User: The target is a 4Fe-4S ferredoxin-type domain-containing protein from Chloroflexota: MENTLRSERKATEPSRIVFNRDRCKGCSYCVYFCAKEVLEMSEETNQKGYLLPKVADESKCSGCRLCEAICPDFALRVISANADEEE

The starting design is an antibody Fv: VH: QVQLVQSGAEVKKPGSSVKVSCKASGGSFRNSVISWVRQAPGQGLEWMGGIIPMSDSANYAQKFQGRVTITADESTSTAYMELSSLRSEDTAVYYCARLDLVYDDEDGSIRLTKPIWGQGTTVTVSS VL: QSALTQPASVSASPGQSITISCTGTSSDVGRLYLVSWYQQHPGKAPKLLIFDTSERPSGVSHRFSGSKSGNTASLTISGLQAEDEADYYCSSPAKSGKEVFGTGTKVTVL

Backbone model:
Amino acid sequence: MENTLRSERKATEPSRIVFNRDRCKGCSYCVYFCAKEVLEMSEETNQKGYLLPKVADESKCSGCRLCEAICPDFALRVISANADEEE
Amino acid sequence: QVQLVQSGAEVKKPGSSVKVSCKASGGSFRNSVISWVRQAPGQGLEWMGGIIPMSDSANYAQKFQGRVTITADESTSTAYMELSSLRSEDTAVYYCARLDLVYDDEDGSIRLTKPIWGQGTTVTVSS
Amino acid sequence: QSALTQPASVSASPGQSITISCTGTSSDVGRLYLVSWYQQHPGKAPKLLIFDTSERPSGVSHRFSGSKSGNTASLTISGLQAEDEADYYCSSPAKSGKEVFGTGTKVTVL
């Protein structure tokens, strides 16, 4: 009985990546450093003409937050499905 | 300033393996991308694979998938490339190259440095 | 595995200007970003000429310049000199620590 609950809790939902399109200047650092191939550069530009990244495969995201930490323009956030991130 | 020093030249028999090291001095090894690039005689530059030490995640060119292993040892600031099942066409100079993320101390902004290359390691595969 | 497309060779007389193109044709590359250019003389290691698309390292002649338009990066060599005879390669980072190299261009000074 006890191990059933732990097994079900291991099936955590993936983290979600959200972008502030207006801040992004298209440096591609988040794409380059994402080890899990979650991100790629899109063909879409923002109003200032910068190419934007997009999520290619959100299910591969480990929630490491490296992309958030390295963004020089503070243009993305990683939202944890488990919502205990303020610790 | 970052410097990359590679291990010395090697002569190998077909079917054996080679492991080339790339030791970094300076910079933040953890906050880098380290690539391995080779050049056979008379040929162009060929990317073999790379590693992001922070995540210990390596990616390989399809041509080398299954034969190449790239690793990083953060404690010694050293990356390794091992190529197995060597053939004569693996005779080449093998380079490591590195890009670092750096932080500006004043405003916390981030930029990539220029690429830095190791001196190259000649591997000769002959029977 | 994809490569960036470069012309196989370019030739010109001393004093002329040449431009070497570097075009991405693979979905793994997408658009060219952080393009580097390398010069390689026979028997020597590659030398970095341009990084971050247009930045020149200290000690590199101002005759070398880099630019990008769309999915094509360009290296321009102005005032061509005999010592510019070499092979030239572009490269671009791709996703997740991958890197794509150009096919190489042999420059001949006539």

How does it sit on the target?

Expert: All structures and binding effects here are computed, not measured. Numbering is sequential along each chain, and residues without a chain label are the target's.

Heavy-chain V33, I52, L99, L101 and L112 gather around the target helix bearing Y29, Y32 and F33, while heavy-chain M54 and I110 reach L66 and I70 on another helix. Light-chain Y33 rests against S28, M41 and L51. In CDR-L3, light-chain S96 and G97 hydrogen-bond to the target's backbone, and light-chain K95 and K98 form salt bridges with E40 and E37, respectively.

User: If the binder carries heavy-chain L101I, does binding get stronger?

Expert: No, it is predicted to weaken. This CDR-H3 leucine lies against Y29, F33 and I70. Isoleucine branches closer to the backbone and may fit less well, but the mutant has no reliable pose to confirm that.

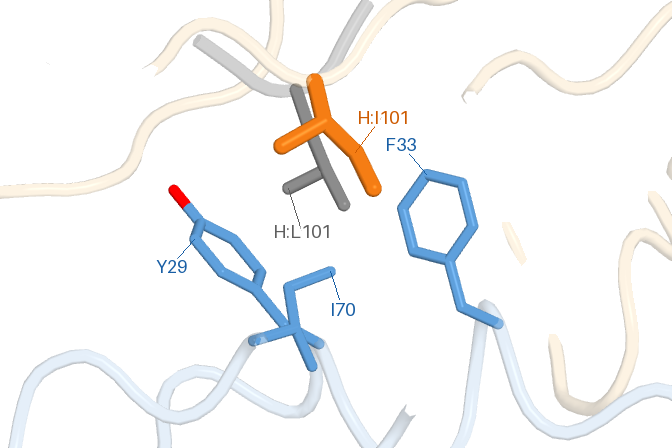
Heavy-chain L101I near Y29, F33 and I70, with the old side chain gray, the new one orange and target residues blue. Throughout, dashed lines are the polar contacts of just the one model drawn; the discussion ignores those that don't recur across predictions.

User: Does it bind better or worse after light-chain G97L?

Expert: Far better, by prediction. Leucine keeps the backbone hydrogen bond with Y32 and adds packing against F33 and A35, probably covering nonpolar surface that glycine leaves open. Nearby, heavy-chain I52 and S57 let go of A35, while heavy-chain I52 gains L66 and heavy-chain N59 bonds to E37. This mutant becomes the current lead.

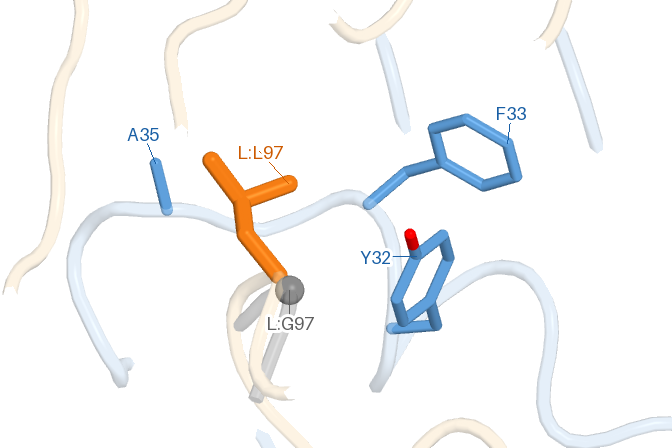
Light-chain G97L beside Y32, F33 and A35.

User: Does heavy-chain I110Y with light-chain L34I/K98R bind less or more avidly than the current lead?

Expert: About equally, as modelled, so the edits are not kept. The tyrosine settles against I70, which isoleucine only grazes in the lead, but light-chain I34 loosens on Y29 and heavy-chain I52 loses L66. Arginine preserves the E37 salt bridge. Small gains and losses may cancel.

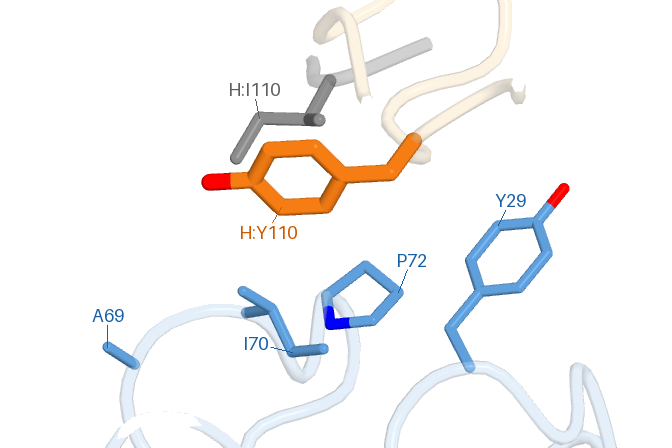
Heavy-chain I110Y near Y29, A69, I70 and P72, with the old binder laid onto the new pose.

User: Does heavy-chain M54I with light-chain R31N/S96K/E99Y improve complementarity?

Expert: No, predicted binding worsens greatly. In the lead, heavy-chain M54 contacts L66, light-chain R31 contacts L51, and light-chain E99 skims Y32. Light-chain S96 bonds to the backbone of V31, Y32, C34 and E37, so lysine could crowd that site. The mutant cannot be placed reliably, however, and no single edit can be blamed.

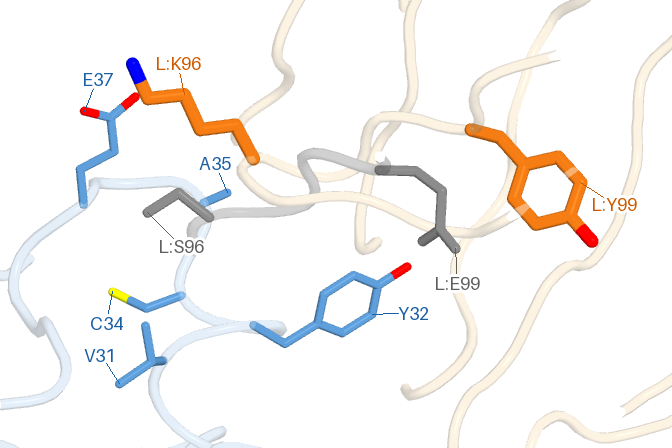
Light-chain S96K/E99Y with V31, Y32, C34, A35 and E37.

User: Is light-chain K95E good or bad news for binding?

Expert: Bad news: computed binding suffers badly. The salt bridge with E40 disappears, and glutamate only brushes V31, Y32 and L39. A negative charge is probably unwelcome so near E37 and E40.

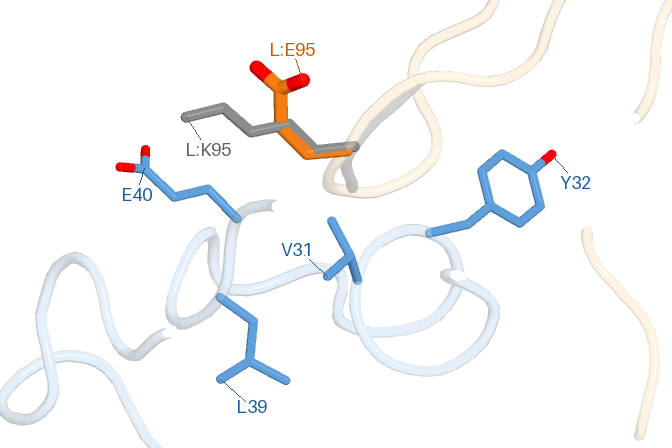
Light-chain K95E near V31, Y32, L39 and E40.

User: How does heavy-chain I110Y with light-chain K95R/K98R rank against the current lead?

Expert: Above it in predicted binding, and all three edits carry forward. Light-chain R95 trades lysine's salt bridge for packing on V31, E37 and E40 and hydrogen bonds to the backbone of E37 and L39. Light-chain R98 still pairs with E37, and the tyrosine makes only glancing contact. Those two edits also appear in the earlier neutral mutant, which points toward light-chain R95 and its broad guanidinium group, though without isolating it.

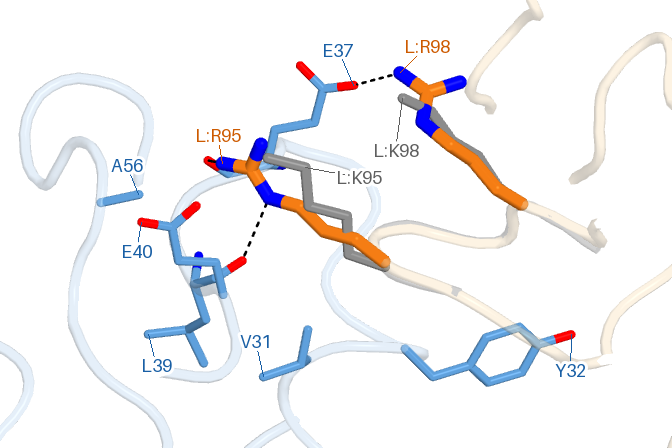
Light-chain K95R/K98R with V31, E37, L39 and E40.

User: If the binder carries heavy-chain S109R, does binding strengthen?

Expert: No, it is expected to stay about the same, and the lead stands. Serine touches P72, whereas arginine finds no lasting partner, suggesting that this contact matters little.

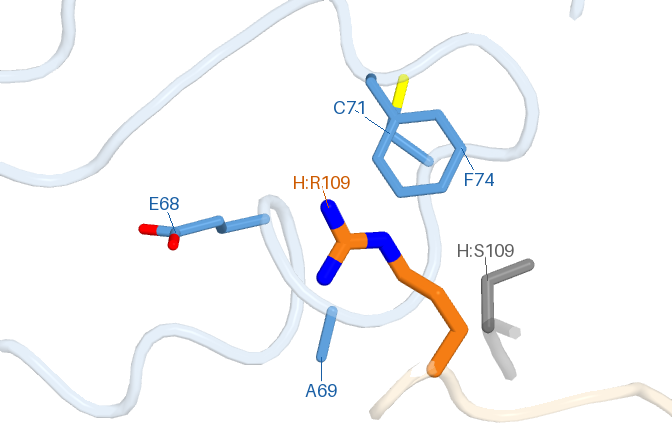
Heavy-chain S109R near E68, A69, C71 and F74, with the old binder laid onto the new pose.

User: Is binding better or worse after heavy-chain N59S with light-chain R31S/R98P?

Expert: Far worse, the prediction says. In the lead, heavy-chain N59 and light-chain R98 both engage E37, and light-chain R31 contacts M41 and L51. Serines have less reach, and proline removes a charge while constraining the loop. Any of these could matter, but the mutant's pose is too uncertain to tell.

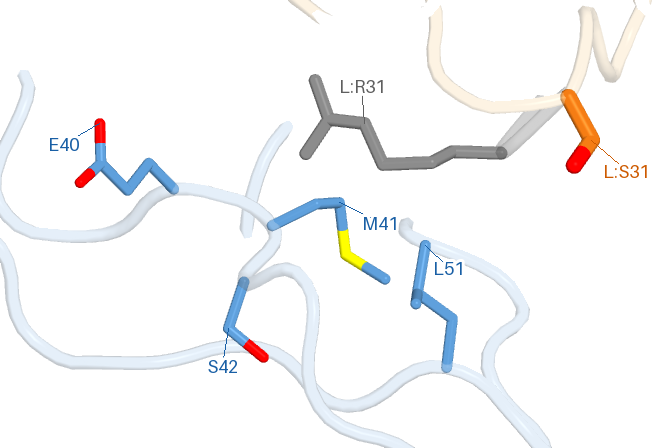
Light-chain R31S near E40, M41 and L51, with the mutant laid onto the earlier pose.

User: Does the light-chain R95T mutant bind less or more avidly?

Expert: Much less avidly, as computed. Threonine still touches V31 and E40 but loses the E37 packing and the bonds to the backbone of E37 and L39. This single edit suggests that arginine's reach, hydrogen bonding and charge supply something that packing alone cannot.

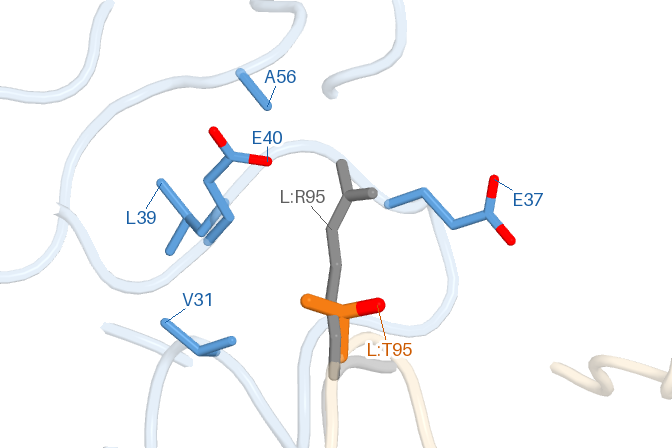
Light-chain R95T beside V31, E37, L39 and E40.

User: Does heavy-chain S55D/S57T/S109R with light-chain A94G improve the fit?

Expert: Yes, predicted binding improves, making this the current lead. In CDR-H2, where the serines offer little contact, heavy-chain D55 now meets K36, a plausible charge match, and heavy-chain T57 bonds to K36 and rests on A35. Heavy-chain R109 lies against F74 instead of P72, while light-chain G94, like alanine, hardly reaches Y32.

Elsewhere, heavy-chain Y110 gains a backbone bond with A69, heavy-chain L99 gains F33, and heavy-chain N59 switches from E37 to the A35 backbone. The arginine is neutral alone, so the gain presumably needs some of the accompanying edits.

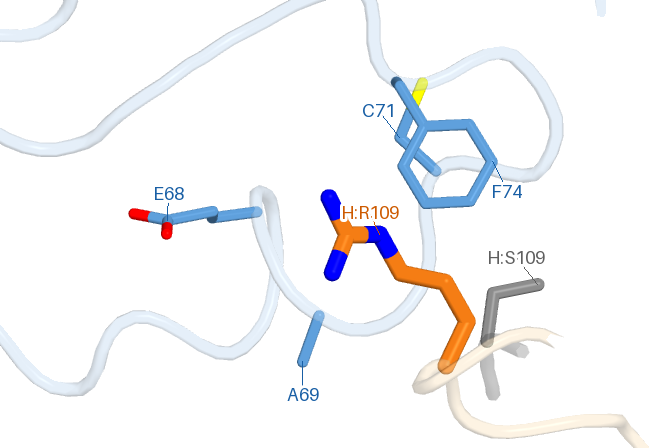
Heavy-chain S109R with E68, A69, C71 and F74, the old binder overlaid on the new pose.

User: Is light-chain D52W good or bad news for binding?

Expert: Neutral news, by prediction, so aspartate stays. It only grazes Y29, whereas tryptophan hydrogen-bonds to it. The contacts do not explain why that brings no benefit.

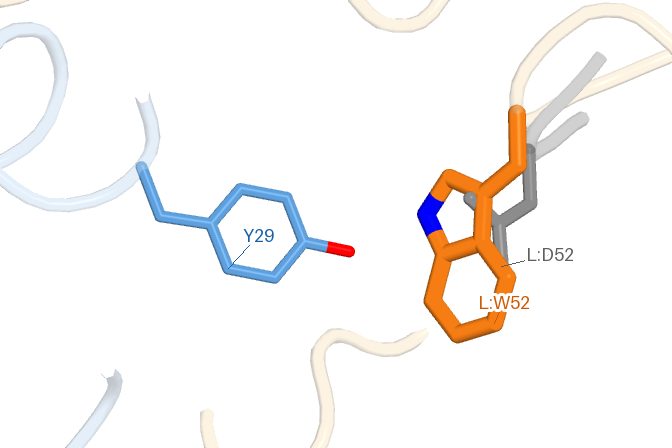
Light-chain D52W beside Y29.

User: Where does heavy-chain L99A/R109I with light-chain L97F rank against the current lead?

Expert: Below it in modelled binding. Heavy-chain I109 keeps F74 and adds P72, and light-chain F97 adds packing on Y32. But heavy-chain A99 loses F33, heavy-chain L112 loses Y29 and I70, and light-chain S96 loses A35. A looser hydrophobic centre probably outweighs the additions.

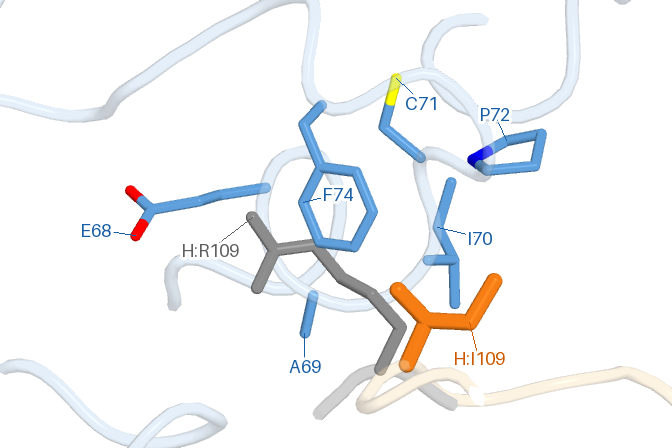
Heavy-chain R109I near A69, I70, P72 and F74.

User: With heavy-chain D55R/L101I and light-chain R31K/L97A, does binding get stronger?

Expert: No, it is predicted to weaken sharply, and no dependable pose emerges. In the lead, heavy-chain D55 meets K36, heavy-chain L101 meets F33 and L66, and light-chain R31 and L97 meet L51 and A35. Arginine might repel K36, alanine trims a helpful leucine, and the isoleucine edit is already unfavorable alone. Their shares cannot be separated.

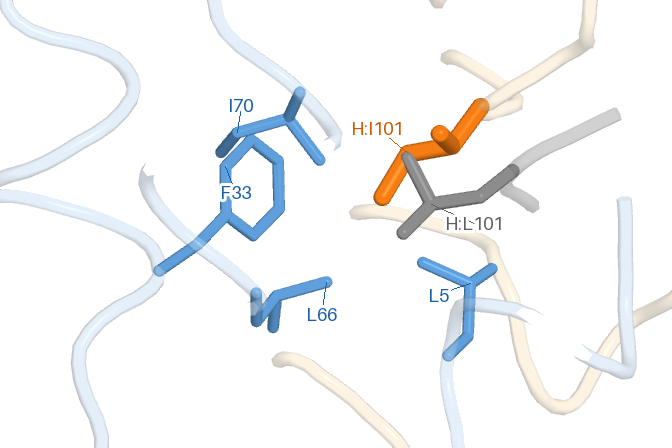
Heavy-chain L101I with F33, L66 and I70.

User: Is binding better or worse after heavy-chain R109F/L112V with light-chain D52M/R95Y?

Expert: Far worse, as modelled, and the binder shifts. Heavy-chain V112 contacts A69 instead of Y29, F33 and I70, and heavy-chain V33 and I52 also leave F33. Light-chain Y95 exchanges arginine's network for contact with Y32, and light-chain M52 drifts off Y29. Heavy-chain F109 keeps F74 and adds E68 and R77, while CDR-H2 picks up G63 and C64, but these apparently cannot replace the central contacts.

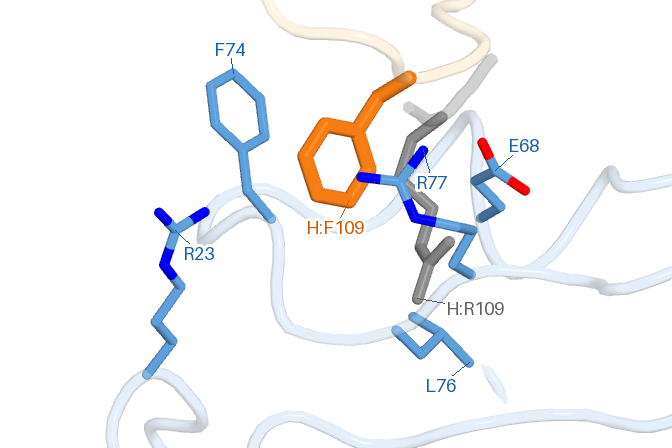
Heavy-chain R109F near E68, F74 and R77, with the old binder laid onto the new pose.

User: Does heavy-chain P115T with light-chain L34I/P93R/S96G bind less or more avidly?

Expert: More avidly, by prediction, and it becomes the current lead. Light-chain R93 keeps proline's packing on Y32 and adds a hydrogen bond, and light-chain I34 reaches Y32 as well as Y29. Light-chain G96 retains only serine's backbone bond with V31, yet neighboring packing grows: heavy-chain L99 on Y32, light-chain D52 on Y29 and light-chain L97 on F33. Heavy-chain position 115 has no steady contact either way. Closer enclosure of the aromatic helix may explain the gain, though no edit is isolated.

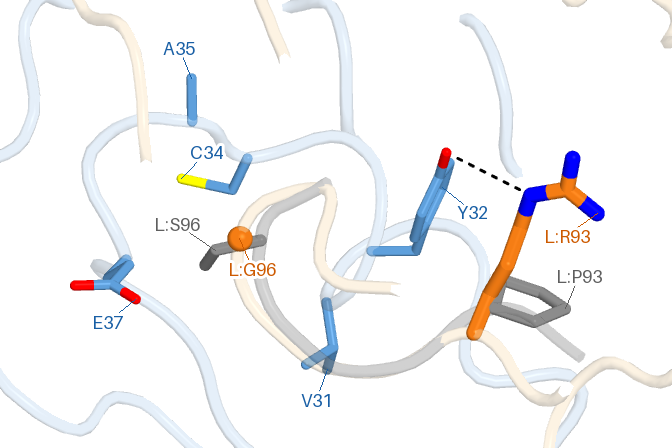
Light-chain P93R/S96G with V31, Y32, C34, A35 and E37.

User: Does heavy-chain Y110H with light-chain Y33I/R93V/R98E improve complementarity?

Expert: No, computed binding worsens greatly. In the lead, heavy-chain Y110 lies on L66 and A69, light-chain Y33 covers S28, M41 and L51, light-chain R93 bonds to Y32, and light-chain R98 pairs with E37. Smaller side chains could lose contact, and glutamate could repel E37, but the mutant's placement is too doubtful to check.

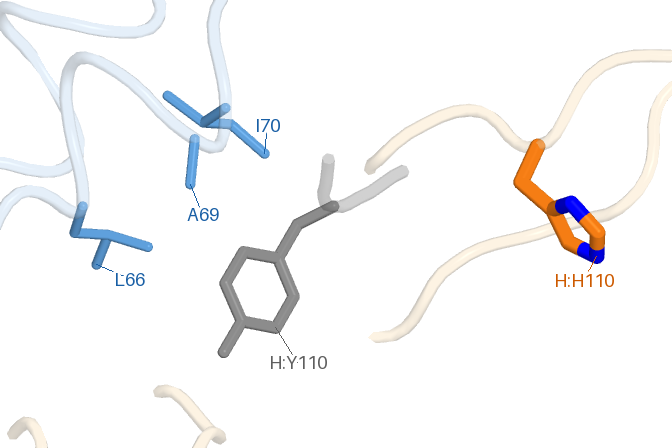
Heavy-chain Y110H near L66, A69 and I70, with the mutant laid onto the earlier pose.

User: Which design comes out best overall?

Expert: The one carrying heavy-chain S55D/S57T/S109R/I110Y/P115T and light-chain L34I/P93R/A94G/K95R/S96G/G97L/K98R. It is predicted to bind far better than the start, with a confidently modelled interface.

Its sequence is: VH: QVQLVQSGAEVKKPGSSVKVSCKASGGSFRNSVISWVRQAPGQGLEWMGGIIPMDDTANYAQKFQGRVTITADESTSTAYMELSSLRSEDTAVYYCARLDLVYDDEDGRYRLTKTIWGQGTTVTVSS VL: QSALTQPASVSASPGQSITISCTGTSSDVGRLYIVSWYQQHPGKAPKLLIFDTSERPSGVSHRFSGSKSGNTASLTISGLQAEDEADYYCSSRGRGLREVFGTGTKVTVL

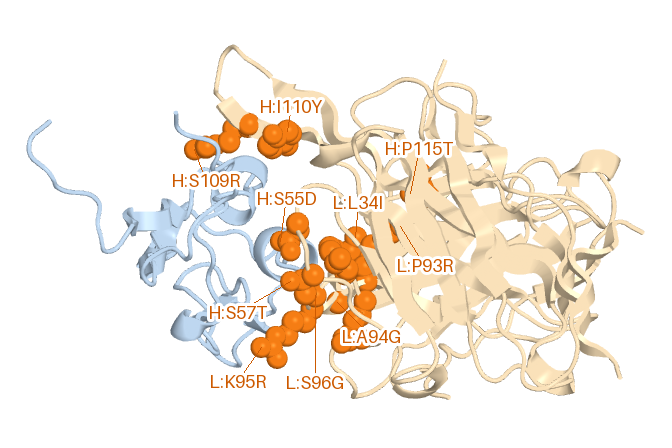
The whole final complex, with the target pale blue, the binder pale orange and side chains that differ from the start as orange spheres.

User: What does this target want from a binder?

Expert: The predictions favor hydrophobic cover over Y29, Y32, F33 and neighboring I70, supplied by heavy-chain L99, L101 and L112 and light-chain L97. That last leucine is the clearest single gain. They also favor long, positive side chains facing E37 and E40: arginine at light-chain 95, and arginine or lysine at light-chain 98.

Grouped edits give less direct support to light-chain R93 bonding with Y32, heavy-chain D55 and T57 near K36, and heavy-chain R109 and Y110 around A69. Light-chain Y33 keeps its aromatic cover over M41 and L51.

The predictions argue against glutamate or threonine at light-chain 95 and isoleucine at heavy-chain 101. More tentatively, they discourage shrinking the central leucines, placing a long side chain at light-chain 96, or removing the positive charge at light-chain 98. Extra contacts at the rim do not appear to make up for a loosened centre.